Interviewer: A tryptophan sits in a loop at the site on our target, a bacterial YEATS domain-containing protein.

The target reads: MNLRLRNAWKYTGDDLWDWRVFLEDDGTGDLDEVEWVEYLLHPTFPQPRRIRKDRDSQFSLSTRGWGVFLIRAFAHTRDGEKIKLQHQLHLSYDPEEGETD

The starting minibinder, 87 residues long, reads: NNQLFFNGSIPLYGEIWIQIKGKPEPLLYEKDIKDFFLKKQEKKYKKIKRKYKDVIRVVYVLFFENGSQINLEVTRKKGKFEVEYPQ

Structure prediction before any mutation:
Amino acid sequence: MNLRLRNAWKYTGDDLWDWRVFLEDDGTGDLDEVEWVEYLLHPTFPQPRRIRKDRDSQFSLSTRGWGVFLIRAFAHTRDGEKIKLQHQLHLSYDPEEGETD
Amino acid sequence: NNQLFFNGSIPLYGEIWIQIKGKPEPLLYEKDIKDFFLKKQEKKYKKIKRKYKDVIRVVYVLFFENGSQINLEVTRKKGKFEVEYPQ
């Protein structure tokens, strides 16, 4: 499977960000094999286990925060596989919106 | 009242996390906190401010018996120790 995580962010002032993390298949179609994603956030988030099932948004999770950390996730496939994913969250003070490669 | 609480409940346990300017990762200052008297928390806040320069936020992560978690920001303004709920 060719699956990876990316994040996008926007600085909103006061050392706080809106950001999102989502699944990427780089055009292979492997997103269609994913049923749902569980994200494991830093303990400084309330309810740090977040479930996303929306394929059309690439299983996107949008939230608001202030610290960077290693995001862990599991992609649950339609055939019952559980794929472990990790992504270092990136945030920037640059006032323009950003996105990881 | 003389203790940290939320909706009439005292937390089961807690953690203190710090945001420091110029350091992108949250810093865990203390875990497994079980004593929530405000005087003790004020002493910890003063110790944090002495130990670290440029502290942006001091955040308590509080866990309750029912499994809920809330985060509180703690500040000191004009010599007063204050507790704020994050928005």

How should we take what follows?

Designer: Every structure and every rise or fall in binding is a computational prediction, unconfirmed by measurement. Each round mutates the template, the best binder so far.

Interviewer: Take p.Gln69His. The binder's Gln69, on strand 4, hydrogen-bonds to the backbone of target Pro43 and Phe45.

Designer: Computed binding is about level, and the template stays. Histidine loses those bonds but rests against target Pro48, which may compensate.

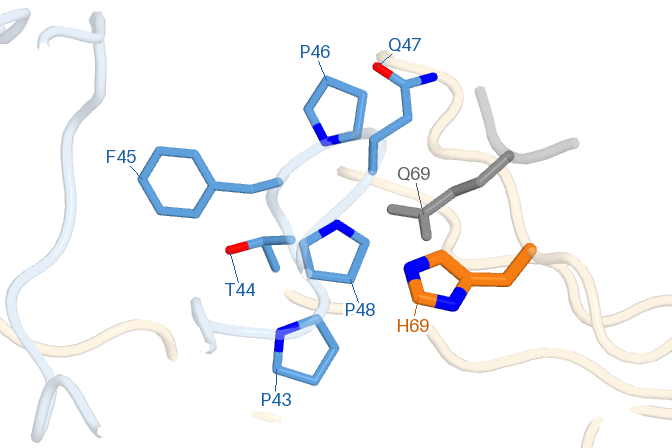
Mutation p.Gln69His, old side chain gray and new orange, with target Pro43, Phe45 and Pro48 in blue. Each close-up shows one of several predicted models, with close polar atoms joined by dashes; some don't hold up in repeat predictions, and the text doesn't count them.

Interviewer: And p.Gln19His? That strand 1 glutamine lies against the target's tryptophan, Trp66.

Designer: Computed binding goes down, and the binder has no reliable placement. A rigid ring may fit less well than the flexible amide.

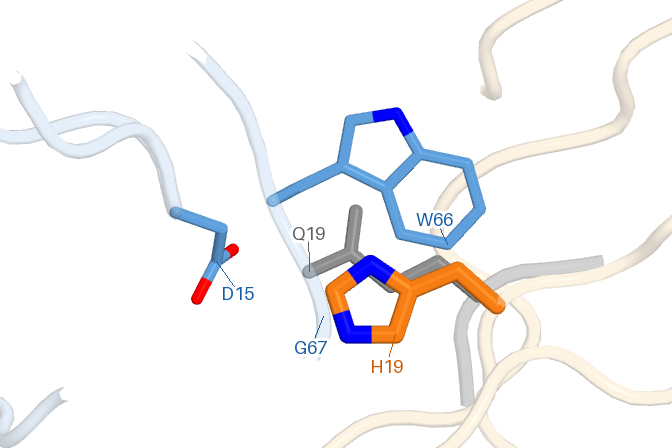
Mutation p.Gln19His with target Asp15, Trp66 and Gly67.

Interviewer: Nearby, p.Trp17Met replaces a ring touching target His42 and Thr44.

Designer: That variant is far less likely to bind, by the model. Its pose is uncertain; methionine probably cannot replace the broad, flat indole surface.

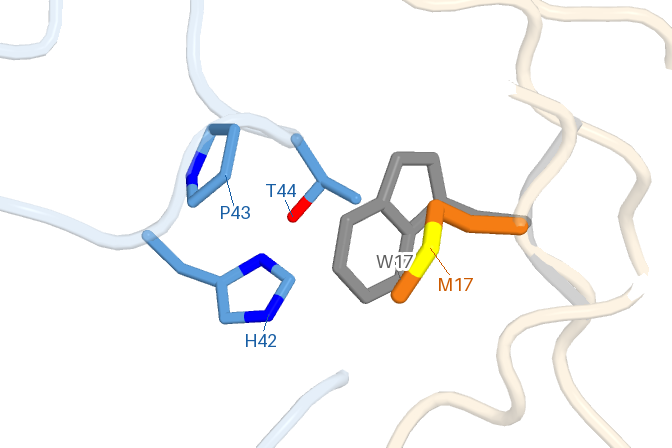
Mutation p.Trp17Met with target His42, Pro43 and Thr44.

Interviewer: What about p.Gln19Leu, at the contact with target Trp66?

Designer: Computed binding drops, with no dependable pose. Leucine could pack against a ring, so the missing polar tip may be the problem.

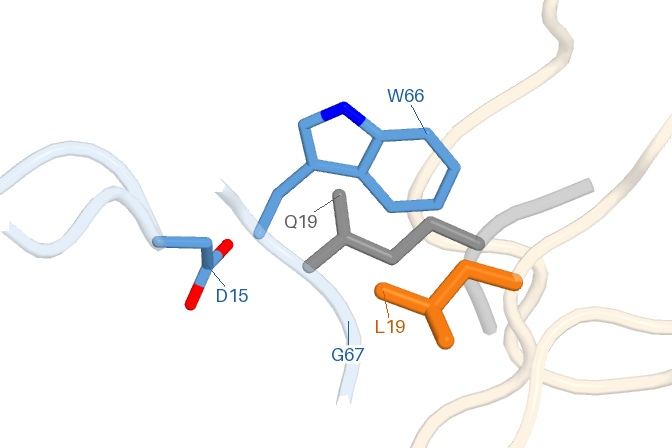
Mutation p.Gln19Leu beside target Asp15 and Trp66.

Interviewer: On strand 3, p.Arg57Lys changes an arginine that hydrogen-bonds to the target's Asp14 and Asp15 backbone and touches its Leu16.

Designer: Computed binding falls sharply, and no clear complex emerges. The charge is preserved, suggesting that arginine's fan of hydrogen-bond donors is what matters.

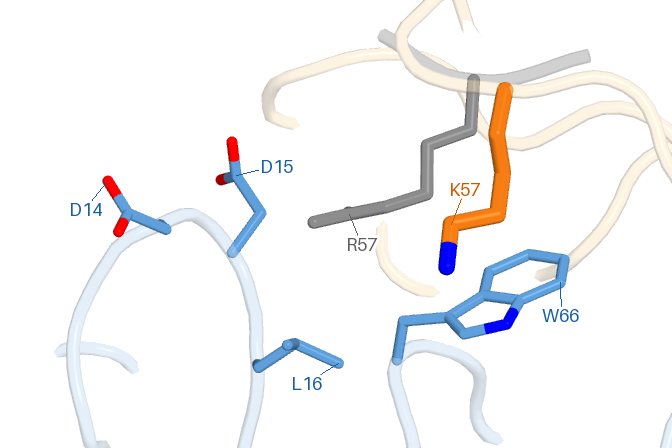
Mutation p.Arg57Lys with target Asp14, Asp15 and Leu16.

Interviewer: With p.Gln19Tyr, an aromatic replaces the glutamine against target Trp66.

Designer: By the model, it is much less likely to bind. The interface is unresolved, but tyrosine may be too bulky here.

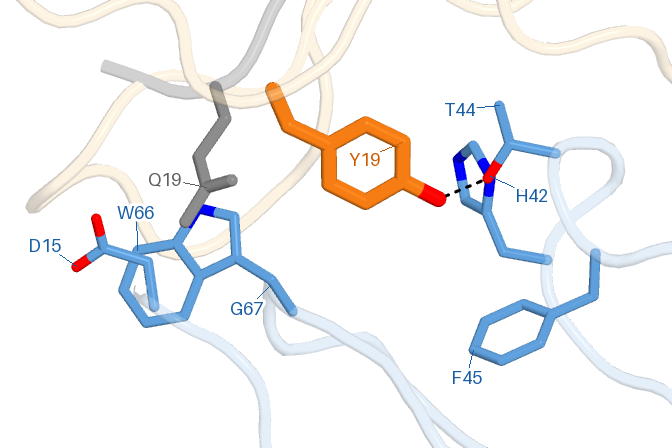
Mutation p.Gln19Tyr with target Asp15, His42 and Trp66.

Interviewer: How does p.Pro26Ile fare? This loop proline nestles against target His42, Trp66 and Gly67.

Designer: Computed binding goes far down, leaving the docking in doubt. A beta-branched side chain may fit this patch less well than a ring.

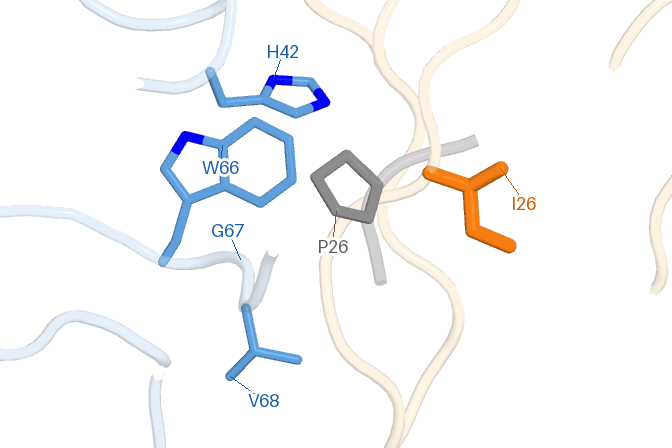
Mutation p.Pro26Ile overlaid on the earlier pose, with target His42, Trp66 and Gly67.

Interviewer: Then p.Val59Pro, where strand 3 only grazes target Trp66?

Designer: Computed binding decreases, without a settled pose. Proline lacks a backbone amide hydrogen and probably disturbs the strand.

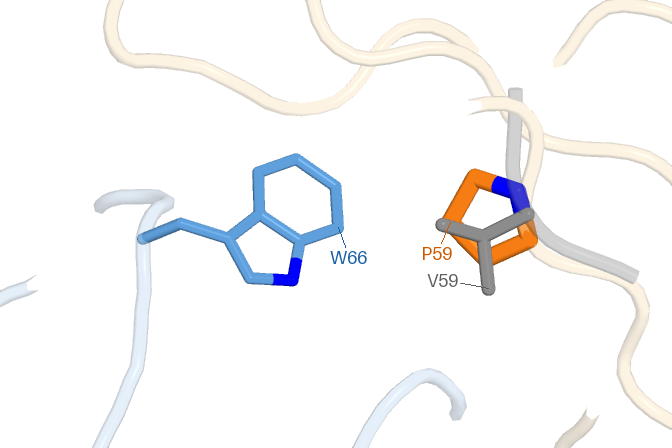
Mutation p.Val59Pro beside target Trp66.

Interviewer: In p.Gln69Arg, a longer, charged side chain replaces the glutamine bonded to target Pro43 and Phe45.

Designer: The model rates it less likely to bind and cannot place it securely. Arginine may overshoot the backbone that glutamine reaches.

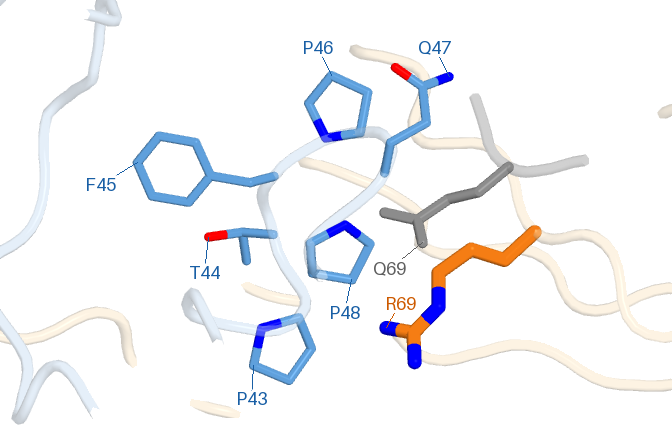
Mutation p.Gln69Arg with target Pro43 through Pro48.

Interviewer: What of p.Ile56Met, where strand 3 leans on target Asp15?

Designer: Computed binding goes down, and the new contacts are uncertain. Isoleucine's branching suits a strand, so flexible methionine may support this segment less well.

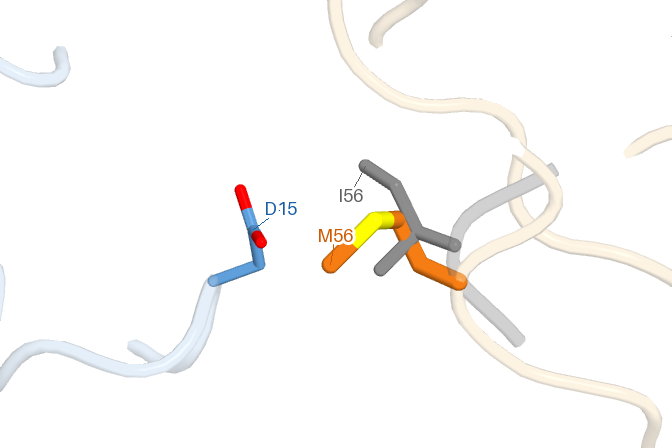
Mutation p.Ile56Met beside target Asp15.

Interviewer: And p.Gln19Asp, making the residue against target Trp66 shorter and acidic?

Designer: Computed binding plunges, with no trustworthy arrangement. Aspartate has less reach and may repel nearby target Asp15.

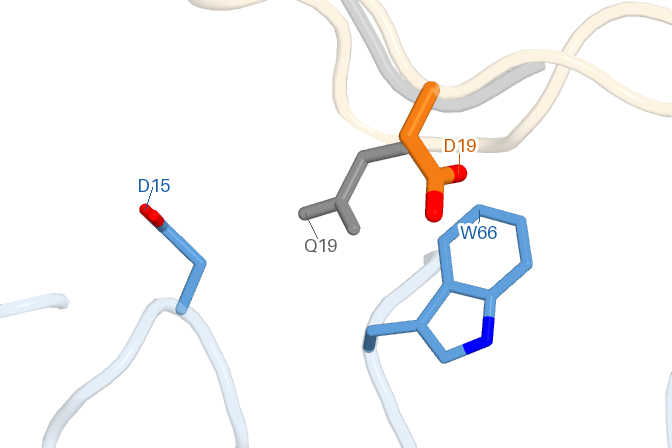
Mutation p.Gln19Asp overlaid on the earlier pose, with target Asp15 and Trp66.

Interviewer: Mutation p.Arg57Glu reverses the charge of the residue bonded to target Asp14 and Asp15.

Designer: It is far less likely to bind, by the model, which finds no convincing pose. Glutamate cannot donate those bonds, and the aspartates probably repel it. The starting design remains the template.

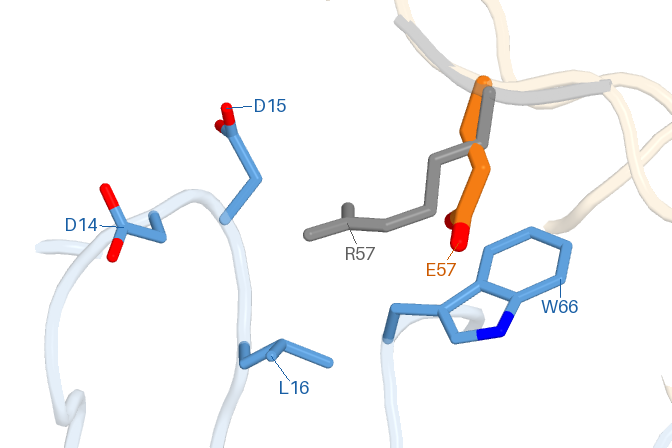
Mutation p.Arg57Glu overlaid on the earlier pose, with target Asp14 and Asp15.

Interviewer: What happens with p.Pro86Leu? That strand 5 proline makes no consistent target contact.

Designer: Computed binding goes up greatly, and this becomes the template. Leucine only brushes target Pro46, while binder Val61 loses its contact with target Thr44. Those changes don't explain the gain; removing proline may make the strand more regular.

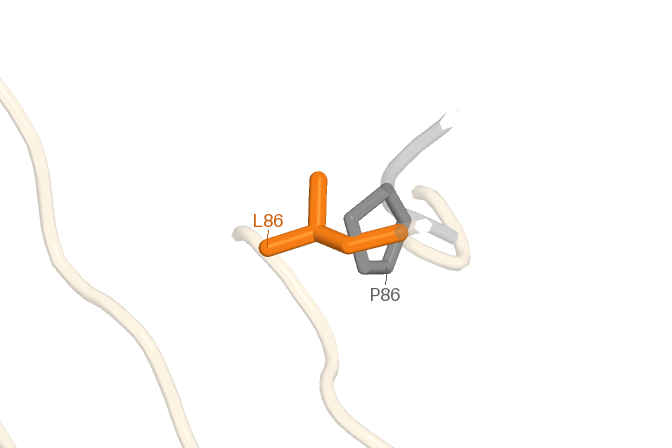
Mutation p.Pro86Leu, with the old binder overlaid on the new pose and no target residue close enough to draw.

Interviewer: On that template, p.Pro26Phe replaces the proline against target His42, Trp66 and Gly67.

Designer: Computed binding is essentially unchanged, so proline stays. Phenylalanine keeps those contacts and adds target Thr44, Phe45, Val68 and Phe69. Binder Gly22 gains a backbone hydrogen bond to target Asp15, and binder Pro24 meets target Trp17 and Tyr93. However, binder Lys21 loses its salt bridge to target Asp15, perhaps offsetting the extra packing.

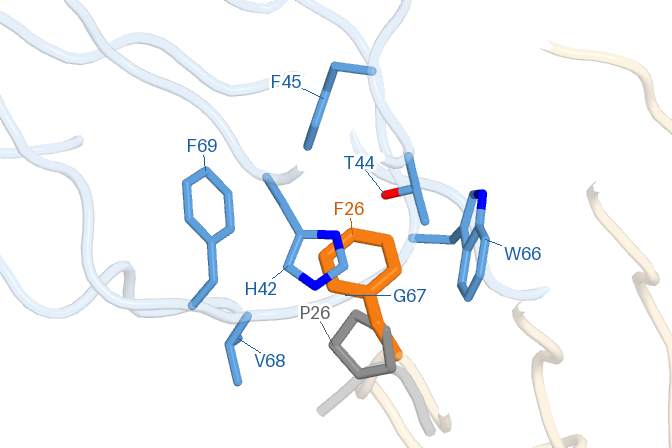
Mutation p.Pro26Phe with target His42, Phe45, Trp66 and Phe69.

Interviewer: How does p.Gln69His do on this template? The glutamine bonds to target Pro43 and Phe45 and now touches target Pro48.

Designer: Here computed binding drops steeply. Histidine retains those contacts, and binder Val61 regains target Thr44, but binder Asn71 trades its hydrogen bond to that threonine's backbone for simple packing. That may be the cost. A mutation tolerated in one template need not be tolerated in another.

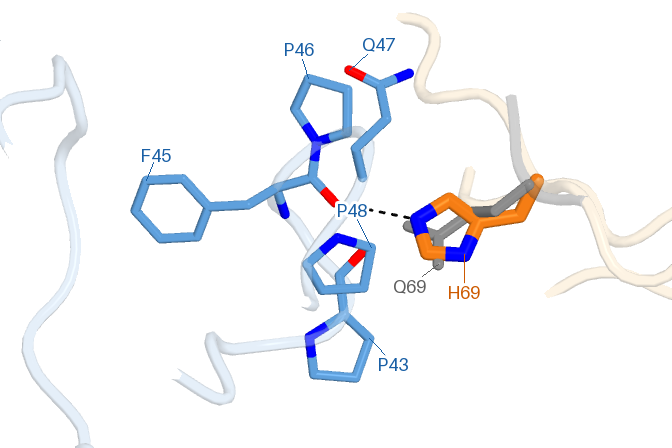
Mutation p.Gln69His with target Pro43, Phe45 and Pro48.

Interviewer: And p.Lys21Ile, at the loop lysine paired with target Asp15?

Designer: Computed binding declines. Isoleucine makes no lasting target contact, so the lost salt bridge is the likely cause.

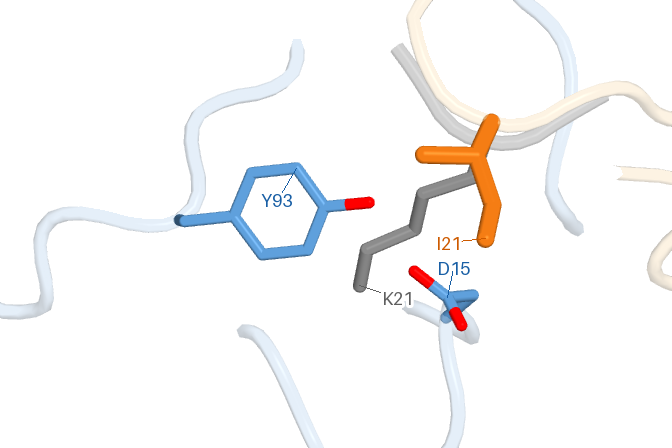
Mutation p.Lys21Ile with target Asp15 and Tyr93.

Interviewer: On strand 4, p.Asn71Trp replaces an amide that bonds to the target's Pro43 and Thr44 backbone and touches its Pro46.

Designer: The model finds it much less likely to bind, with no firm placement. Tryptophan probably crowds the loop while sacrificing those bonds.

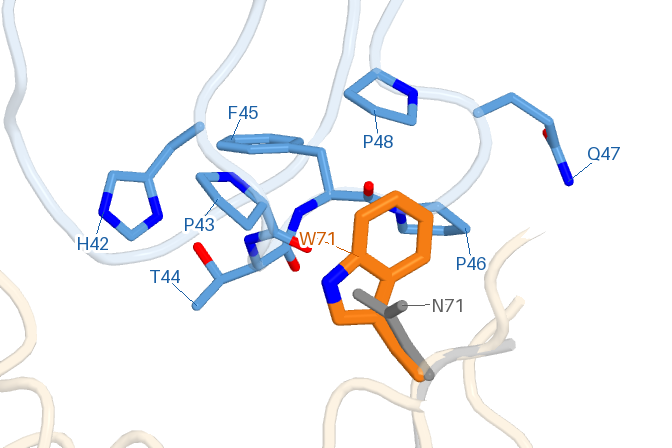
Mutation p.Asn71Trp overlaid on the earlier pose, with target Pro43, Thr44 and Pro46.

Interviewer: Mutation p.Phe63Tyr adds a hydroxyl to a strand 3 ring with no regular target contact.

Designer: Computed binding rises, making this the template. Tyrosine just skims target Pro43, too little to explain the result; the hydroxyl may suit a partly exposed position.

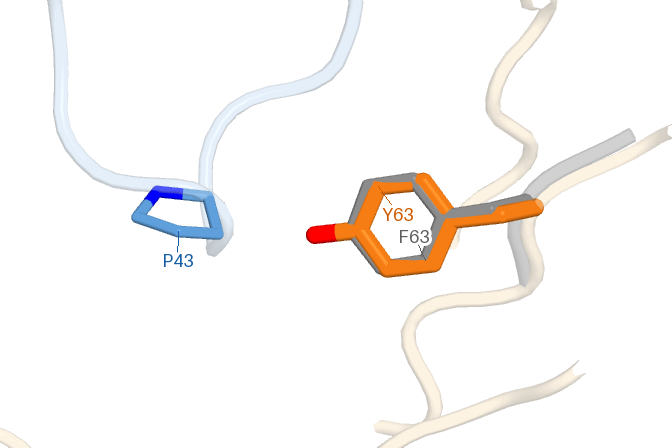
Mutation p.Phe63Tyr beside target Pro43.

Interviewer: What about p.Gln19Glu? In this template the glutamine touches target Trp66 and bonds to the backbone of target Asp15.

Designer: Computed binding goes down heavily, and no pose is credible. Glutamate is nearly the same shape, which points to the lost donor or the negative charge beside target Asp15.

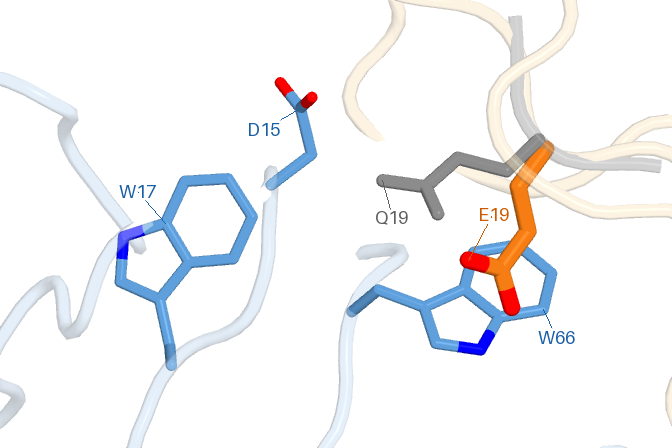
Mutation p.Gln19Glu overlaid on the earlier pose, with target Asp15, Trp17 and Trp66.

Interviewer: Which design comes out best?

Designer: The one carrying p.Pro86Leu + p.Phe63Tyr. It is far more likely to bind than the start, by the model, and its interface is confidently predicted.

Its sequence is: NNQLFFNGSIPLYGEIWIQIKGKPEPLLYEKDIKDFFLKKQEKKYKKIKRKYKDVIRVVYVLYFENGSQINLEVTRKKGKFEVEYLQ

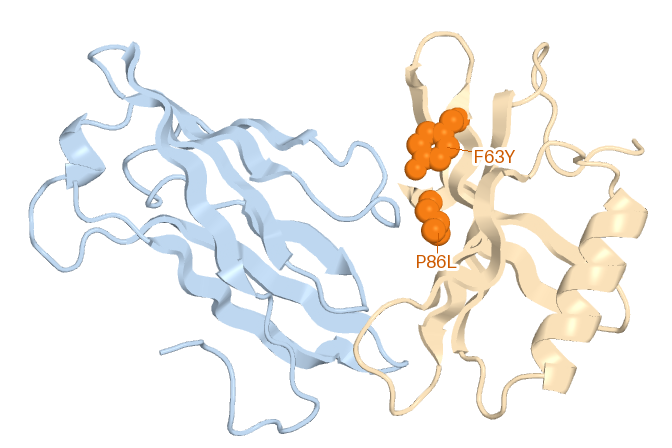
The final complex, target pale blue and binder pale orange, with side chains differing from the start as orange spheres.

Interviewer: So what does this target want from a binder?

Designer: The predictions favor side chains that hydrogen-bond to the backbone of its loops. At the target's acidic Asp14 and Asp15, that means arginine at binder position 57 and glutamine at 19, supported by a salt bridge from Lys21 and packing from Ile56. Along target Pro43 to Phe45, it means the binder's Gln69 and Asn71 amides.

For packing, they favor binder Trp17 against target His42 and Thr44, and a ring, proline or phenylalanine, at position 26 against target Trp66. Binder Val59 also meets that tryptophan, while binder Pro24 pairs backbones with target Val68. At the margins, they prefer leucine at binder position 86 and tyrosine at 63, although neither makes much contact.

In the binder, they disfavor acids at 19 or 57, even lysine at 57, bulkier replacements for the amides, and proline at strand positions 59 and 86.